Side-chain preferences of an antibody Fv against a CSD domain-containing protein

The binder covers a surface of the target, a CSD domain-containing protein, where β-strands display exposed phenylalanines among charged residues, next to a loop carrying arginine, glycine and proline. All structures here are computer models, and the effects on binding are predicted from them rather than measured.

Target sequence: MTTGTVKKLVSDRGFGFITADDGKDYFFHRDGLDRSLDFDRLSGGEKVTFEVESSPRGPRAAKVSAA

Starting antibody Fv: VH: QVQLVQSGAEVKKPGSSVKVSCKASGGTSDTYLLGWVRQAPGQGLEWVGSVLYILDTVNYARKFQGRVTITADKSSNIAYMELTSLRFEDTAVYYCARYDLFHVFMPVDDDDSDSIVWGQGTTVTVSS VL: QSALTQPPSASGSPGQSVTISCTGTYNDVGSYRGVSWYQQHAGKVPKLMIFEDTRRISGVPDRFSGSKSGNTASLTVSGLQAEDEADYYCSSAASYTQPVVFGGGTKLTVL

Computed backbone of the complex, before any changes:
């Protein structure tokens, strides 16, 4: 369980980046948000919790929920 | 279809600076990461640094910290690498290479070779 | 600096198989970053052959195969041909938080 802040959004492509409290940036796709968040209502600055999902394609934020 | 076209060969004296350009054909994207890799004669590939467009994050290999500056002009689709205080061992071919990180993080429906594109290389020779 | 270890050379006769190893750490090979393999003939730019550990780029013959176990990735070239004589580099995939890391390269000689 990792905590961070939504930093950058590419709204027309459905993804963005979360800056974790340790300073690392994580990619997230709208499909990785849980029901507590609506991608279309994100504007940056929202506090979130998430899980880091490992893959050959690199880390990403999954199960992203409001903090 | 995308091509990275680099500036021409340079011959430089020790202690001077070189600035290599890399122009992409086609459009630009915030998901691009543009990196610089060099290869000295008879040596392997060596990462120099990169810029990630969406975060404006520039990372340099520790070996080059303090001597290299990587910039990108998104409006002209040109990236630059400047290396200062040149030494004889900086003689190398310098390549730009571009990744689209969106394809790295999303399920890929094709086995597309467009995941990375290399420039043709720029030979920098440092001699007296 | 190289963080990935490759043998400096490998060789085989035509028709044989050769495997080139690429050993790193959990954070660059064993975990979330895919391994790529590049082929470079003398005087040419590097050509991406394999990405995401095992996926061949379109047009690359299936006699080139990649695999990964733990912190070691491998490129296997089966049915070795003279044109396979080249330098081969592994790398960890670029990510938005990590630089590209290259192996030191392996010179493959076809005997």
């Amino acid at each position: 369980m990792t905590t961070g802040t939504v930093k950058k959004l590419v709204s027309d492509r459905g993804f963005g980046f979360i800056t974790a409290d340790d300073g690392k940036d994580y990619f997230f796709h709208r499909d990785g948000l849980d029901r507590s968040l609506d991608f279309d209502r994100l504007s940056g600055g929202e506090k979130v919790t998430f899980e880091v999902e490992s893959s050959p394609r690199g880390p990403r934020a999954a199960k992203v929920s409001a903090a | 279809q995308v091509q990275l076209v680099q500036s021409g060969a340079e011959v430089k004296k020790p202690g001077s600076s070189v600035k290599v350009s890399c122009k992409a054909s086609g459009g630009t994207s915030d998901t691009y990461l543009l990196g610089w890799v060099r290869q000295a004669p008879g040596q392997g590939l060596e990462w120099v640094g990169s810029v990630l467009y969406i975060l404006d994050t520039v990372n340099y290999a520790r070996k080059f910290q303090g001597r290299v500056t990587i910039t990108a002009d998104k409006s002209s689709n040109i990236a630059y690498m400047e290396l200062t205080s040149l030494r004889f061992e900086d003689t190398a071919v310098y390549y730009c290479a571009r990744y689209d990180l969106f394809h790295v993080f999303m399920p890929v429906d094709d086995d597309d070779s467009d995941s990375i594109v290399w420039g043709q290389g720029t030979t920098v020779t440092v001699s007296s | 600096q190289s963080a990935l270890t490759q043998p400096p050379s490998a060789s085989g006769s035509p028709g044989q198989s050769v495997t080139i190893s690429c050993t790193g750490t959990y954070n660059d090979v064993g975990s979330y970053r895919g391994v790529s393999w590049y082929q470079q003939h003398a005087g040419k730019v590097p050509k991406l052959m394999i990405f995401e550990d095992t996926r061949r780029i379109s047009g690359v013959p299936d006699r080139f195969s990649g695999s990964k176990s733990g912190n070691t990735a491998s490129l296997t070239v089966s049915g070795l041909q003279a044109e396979d004589e080249a330098d081969y580099y592994c790398s960890s995939a670029a990510s938005y938080t990590q630089p590209v890391v290259f192996g030191g390269g392996t010179k493959l000689t076809v005997l």

Binder residues are marked HC (heavy chain) or LC (light chain), and unmarked residues belong to the target. Numbering is sequential along each chain. At the start, HC I54 and HC L55 in CDR-H2 lie against F17, while HC F105 and HC M106 in CDR-H3 meet F27 and H29, respectively. LC Y32 holds the loop from R57 to P59, and LC E52 forms a salt bridge with R57. Each design is made from, and compared with, the best so far, called the incumbent.

With HC L55Y and LC Y32W, predicted binding suffers. In the incumbent, the leucine fits against K8, F17 and D25, and the tyrosine's backbone hydrogen-bonds to that of R57 and G58. Both replacements are bulkier and might crowd these sites, but the complex cannot be modelled reliably enough to tell.

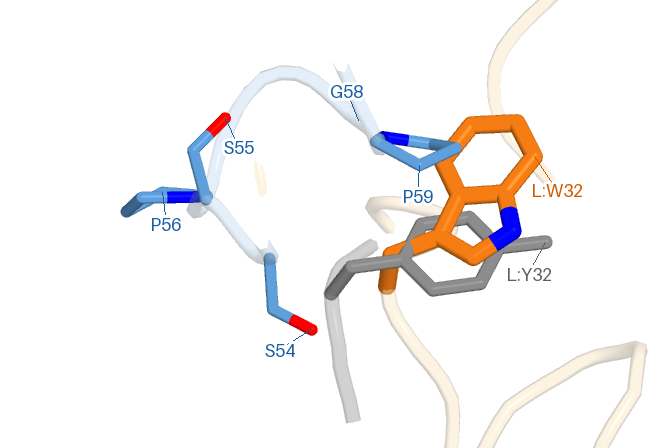
LC Y32W is shown near target P56, G58 and P59, with the old side chain in gray, the new one in orange and target residues in blue. These views use one predicted model apiece and draw its polar contacts as dashes; the discussion ignores those that don't recur across predictions.

Pairing LC Y32W with LC Y96F is likely a wash for predicted binding. The tryptophan only grazes the loop. Without the hydroxyl, LC F96 loses the hydrogen bonds to the backbone of F27 and P59 and rests on F17 and D25, while LC R33 approaches the like-charged R57. These contacts do not explain why the design holds level. The starting Fv remains the incumbent.

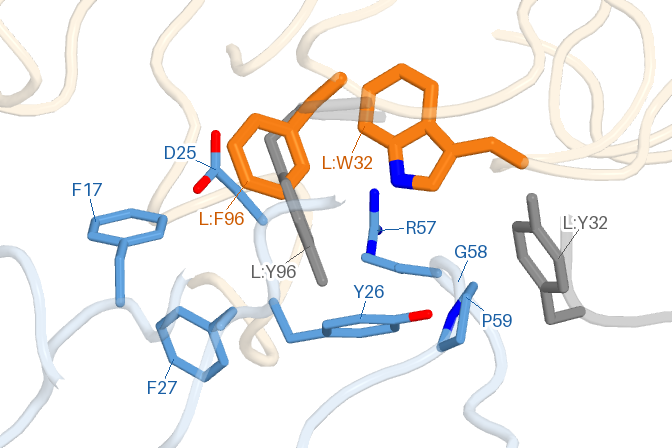
LC Y96F and LC Y32W are shown with target F17, D25, F27 and R57 to P59.

For HC F105L with LC S31K, the computed effect on binding is neutral. Leucine still lies against F27, suggesting that an aliphatic group can supply this contact, and the lysine reaches P59. LC Y96 trades contacts with F17 and the F27 backbone for G58, so gains and losses may cancel. Neither mutation is kept.

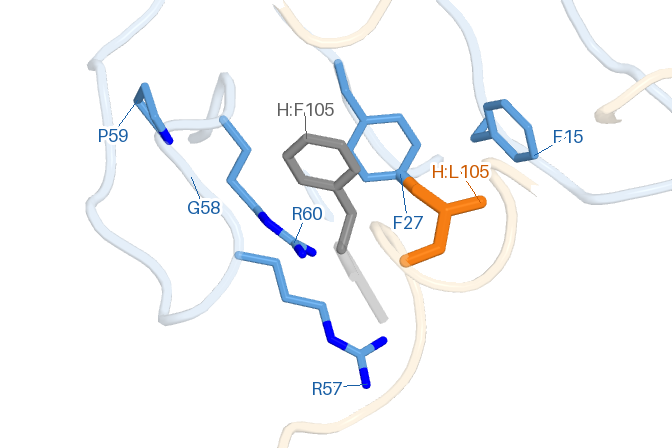
HC F105L is shown with target F15, F27 and R57 to R60.

Think of HC F102L with HC H103F as an upgrade to predicted binding. Where phenylalanine only brushed F15, HC L102 settles against R13, F15 and F27. Nearby, HC D100 gains a salt bridge with R13 and HC L101 meets F15, although LC Y96 lets go of F27. The smaller leucine plausibly lets CDR-H3 seat more closely. HC position 103 makes no lasting contact before or after, but could contribute through loop shape. Both mutations are carried forward.

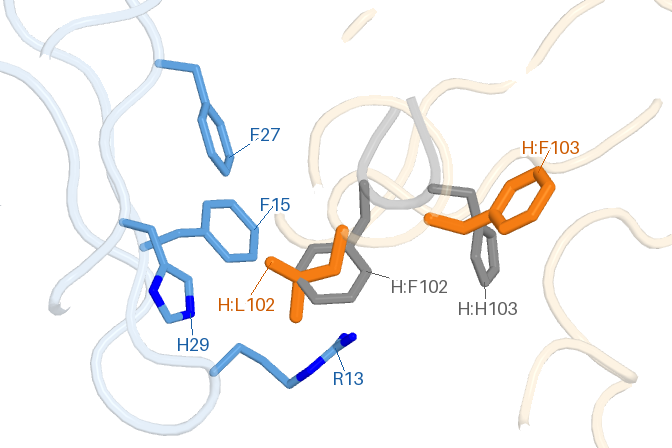
HC F102L and HC H103F are shown with target R13, F15, F27 and H29.

Consider HC I54E with HC F105P. Relative to the incumbent, predicted affinity is sharply lowered. The isoleucine lay against K8 and F17, while the phenylalanine covered F27 and made a backbone hydrogen bond with R60. No dependable structure emerges, but a charge beside F17 could be costly, and proline removes both a ring and a backbone NH.

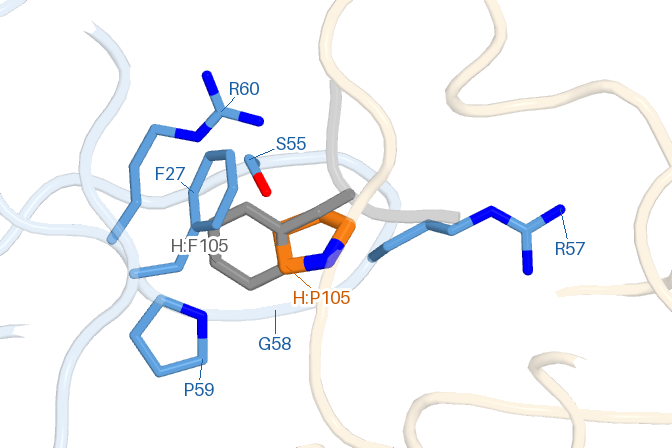
HC F105P is shown with target F27 and R57 to R60.

In the case of HC L101F and HC P107L, modelled binding suffers. HC L101 touched F15 and F17, whereas the proline had no regular partner. The new binding geometry is uncertain, so crowding by the ring and a change in loop shape both remain possible causes.

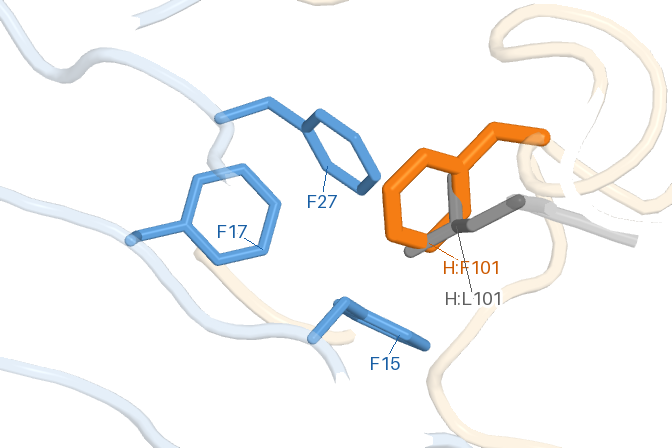
HC L101F is shown with target F15, F17 and F27.

HC T28S with HC L102Y is likely a setback for predicted binding. HC position 28 has no stable contact in either form. HC Y102 keeps R13 and F15 but loses F27, which, like the loose contact of the original phenylalanine, suggests that a flat ring fits this site less well than a branched chain.

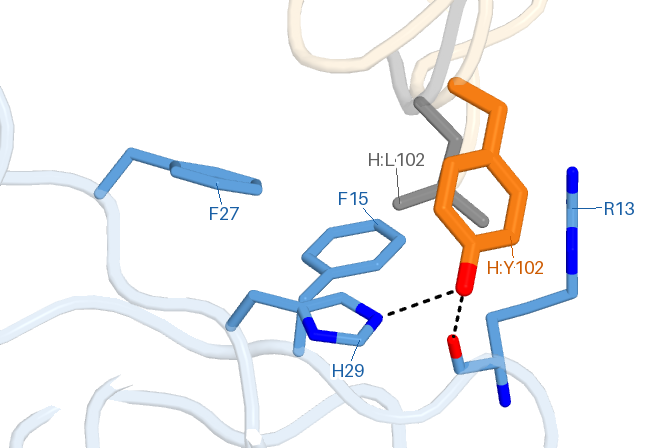
HC L102Y is shown with target R13, F15, F27 and H29.

For HC L55F with LC F51L, the predicted effect on binding is strongly unfavorable. HC L55 sat against K7, F17 and D25, and the framework residue LC F51 only skimmed R57. The new contacts cannot be assigned with confidence. An aromatic at HC position 55 again accompanies a loss, hinting at limited room, though the framework mutation could also disturb the neighboring loops.

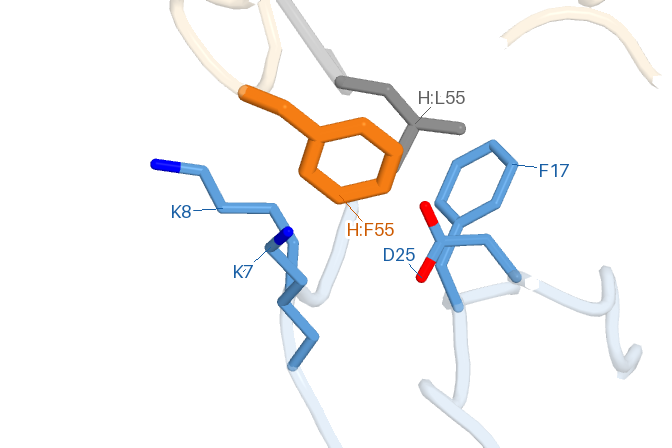
HC L55F is shown with target K7, K8, F17 and D25.

HC L102F with LC Y96L can be thought of as a downgrade to computed binding. The reversion removes the leucine that met R13, F15 and F27, while the tyrosine it accompanies had only glancing contact with F17 and R57. The outcome agrees with a preference for leucine at HC position 102, but there is no trustworthy structure, and either mutation could be responsible.

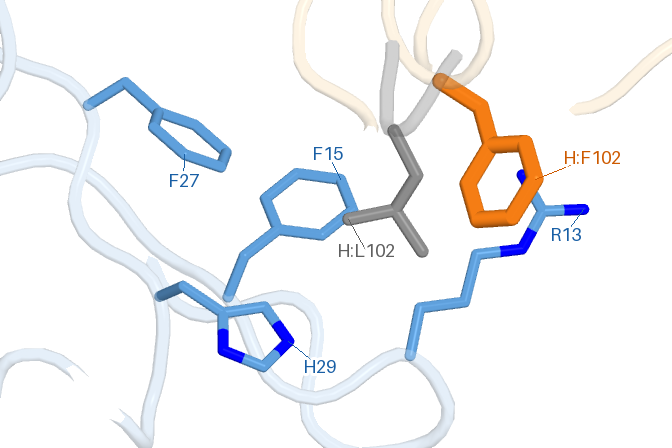
HC L102F is shown with target R13, F15, F27 and H29.

Take HC L101T with HC M106Q. Against the incumbent, expected affinity is lowered. Threonine retains F15 but no longer reaches F17, and glutamine lies against F27 and H29 as methionine did. Both replacements are more polar, and probably cover the target's aromatic rings less favorably even where contact persists.

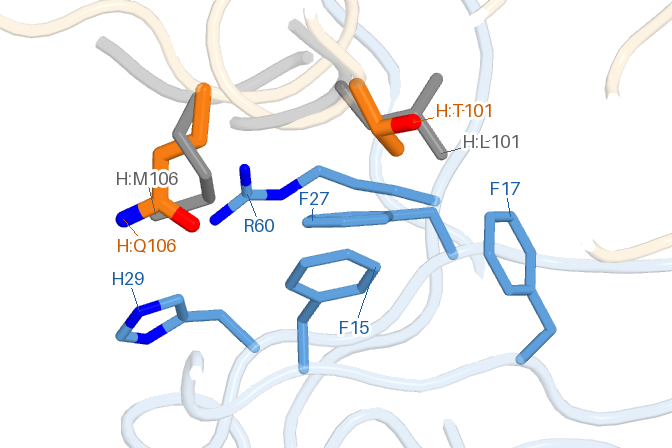
HC M106Q and HC L101T are shown with target F15, F17, F27 and H29.

As for HC D30S with LC Y96L, predicted binding suffers. The aspartate's faint contacts with V10 and F15 disappear, as do the tyrosine's with F17 and R57. HC M106 gains a backbone hydrogen bond with R57 and LC Y32 meets G58, so the contacts give no clear explanation. Both designs containing LC Y96L fall behind, although neither isolates it.

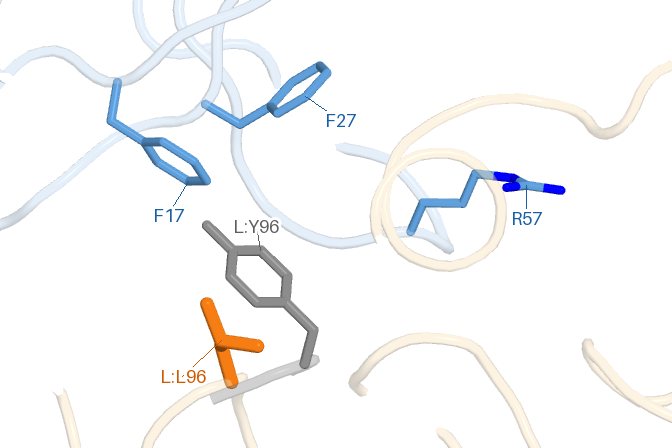
LC Y96L is shown with target F17, F27 and R57.

HC F105Y with HC P107F is likely an improvement in modelled binding. The tyrosine preserves the contact with F27 and the backbone hydrogen bond with R60, and also reaches F17. HC F107 leans on R57, where proline had no partner, while the salt bridge from LC E52 to R57 is lost. Broader coverage of the aromatic face and of the arginine may outweigh that loss. Both mutations enter the incumbent.

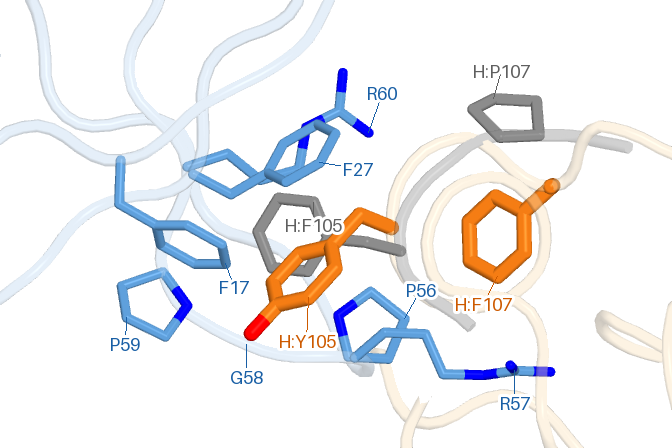
HC F105Y and HC P107F are shown with target F17, F27, R57 and R60.

For HC Y105G with LC Y32L, the computed effect on binding is highly unfavorable. Glycine gives up F17, F27 and the bond with R60, and merely brushes R57. HC M106 also leaves H29, and HC F107 leaves R57, despite some new contacts elsewhere. Since LC Y32 had only a marginal contact with P56 to lose, removal of the heavy-chain ring is the likelier cause.

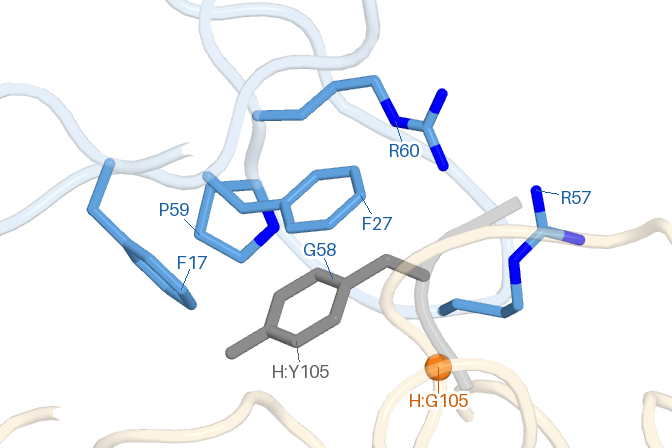
HC Y105G is shown with target F17, F27, R57 and R60.

Think of HC I54M with LC S36G as a large downgrade to predicted binding. Methionine keeps K8 and F17 and adds V10, while LC position 36 has no persistent contact either way. Further contacts appear elsewhere, leaving the loss unexplained. Ordering a flexible methionine may carry a cost, or glycine may loosen CDR-L1.

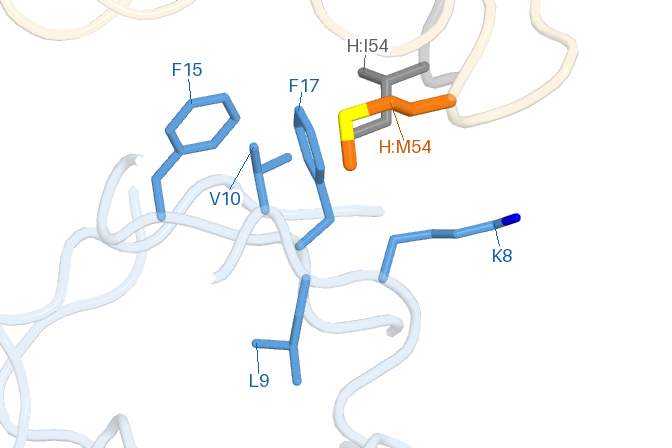
HC I54M is shown with target K8, V10, F15 and F17.

Consider HC F107G with LC D53V. Relative to the incumbent, predicted affinity is raised. Glycine largely withdraws from R57, and LC E52 regains its salt bridge with that arginine. The ring may have obstructed the charge pair, which would also suggest that the earlier gain owed more to HC Y105. LC position 53 makes no steady contact, but an indirect contribution cannot be excluded. Both mutations are retained.

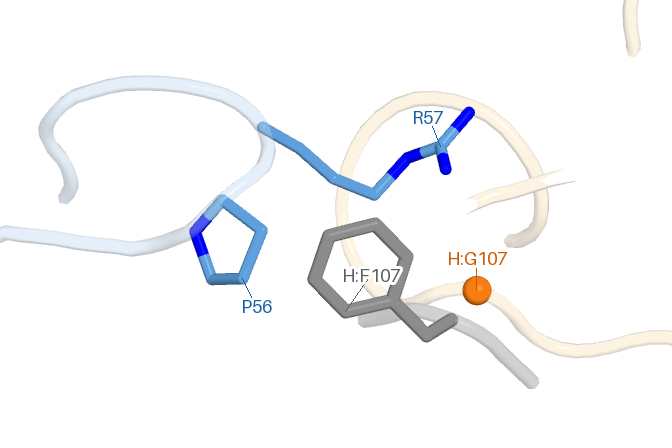
HC F107G is shown with target P56 and R57.

On the matter of HC L102F and HC Y105W, predicted binding suffers severely. In the incumbent, the leucine meets R13 and F15, and the tyrosine spans F17 and F27. Enlarging both may overfill the center of the interface, although the binder cannot be placed securely enough to confirm this.

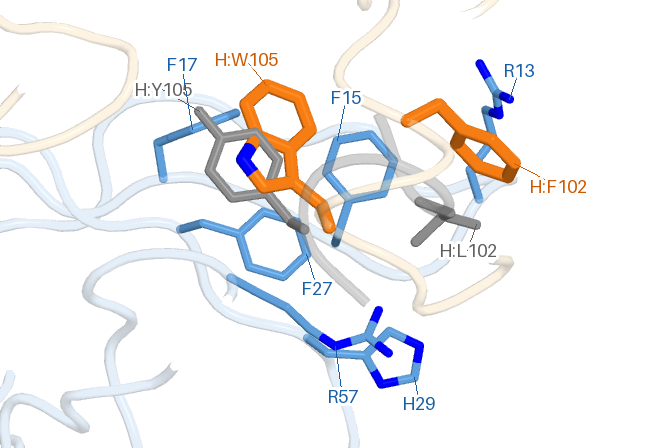
HC Y105W and HC L102F are shown with target R13, F15, F17 and F27.

HC M106Y with LC Y96E is likely a setback for computed binding. HC Y106 keeps F27 and H29 and adds a hydrogen bond to D31. However, LC Y96 in this incumbent lies along R57, G58 and P59 and hydrogen-bonds to the P59 backbone, whereas glutamate only rests against P59. HC V104 also loses its backbone hydrogen bond with R57. A looser hold on the target loop plausibly outweighs the new bond, and the incumbent stands.

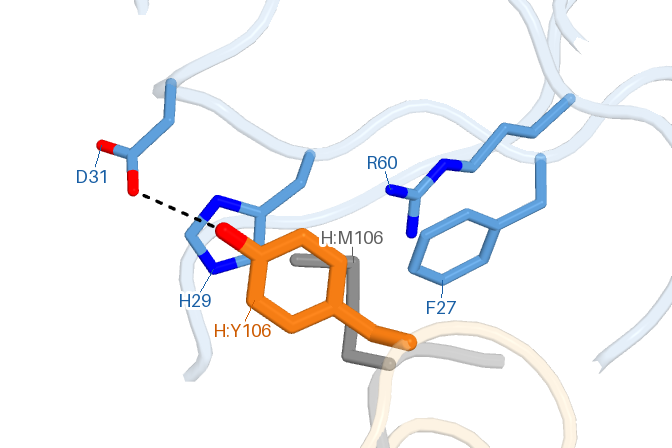
HC M106Y is shown with target F27, H29, D31 and R60.

The best design overall carries HC F102L, HC H103F, HC F105Y, HC P107G and LC D53V. It is predicted to bind far better than the starting Fv, with moderate confidence in the modelled interface.

Final sequence: VH: QVQLVQSGAEVKKPGSSVKVSCKASGGTSDTYLLGWVRQAPGQGLEWVGSVLYILDTVNYARKFQGRVTITADKSSNIAYMELTSLRFEDTAVYYCARYDLLFVYMGVDDDDSDSIVWGQGTTVTVSS VL: QSALTQPPSASGSPGQSVTISCTGTYNDVGSYRGVSWYQQHAGKVPKLMIFEVTRRISGVPDRFSGSKSGNTASLTVSGLQAEDEADYYCSSAASYTQPVVFGGGTKLTVL

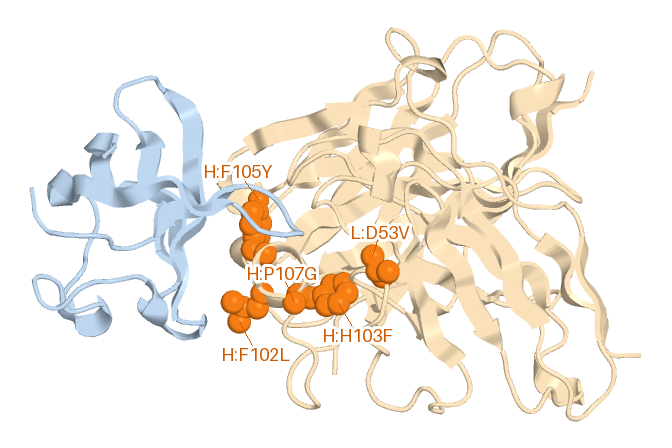
The final complex is shown with the target in pale blue, the binder in pale orange and side chains that differ from the start as orange spheres.

The predictions favor a binder that covers F15, F17 and F27 with hydrophobic side chains of closely matched size. CDR-H3 carries most of this interface, with HC L101 on F15, HC L102 against R13 and F15, HC Y105 across F17 and F27, and HC M106 against F27 and H29. The aliphatic HC I54 and HC L55 complete the cover around F17. At the rim, the favored design pairs acids with arginines, HC D100 with R13 and LC E52 with R57. LC Y96 lies along the target loop, supported by backbone hydrogen bonds between LC G34 and P56, HC V104 and R57, and HC Y105 and R60.

The predictions argue against aromatic rings at HC positions 55, 101 and 102, against polar replacements over the phenylalanines, and against glycine, proline or tryptophan at HC position 105. They also suggest avoiding methionine at HC position 54, leucine or glutamate at LC position 96, and bulk at HC position 107 that may displace the R57 salt bridge. Because the mutations come in pairs, each of these preferences is an inference, and added contacts alone do not ensure better predicted binding.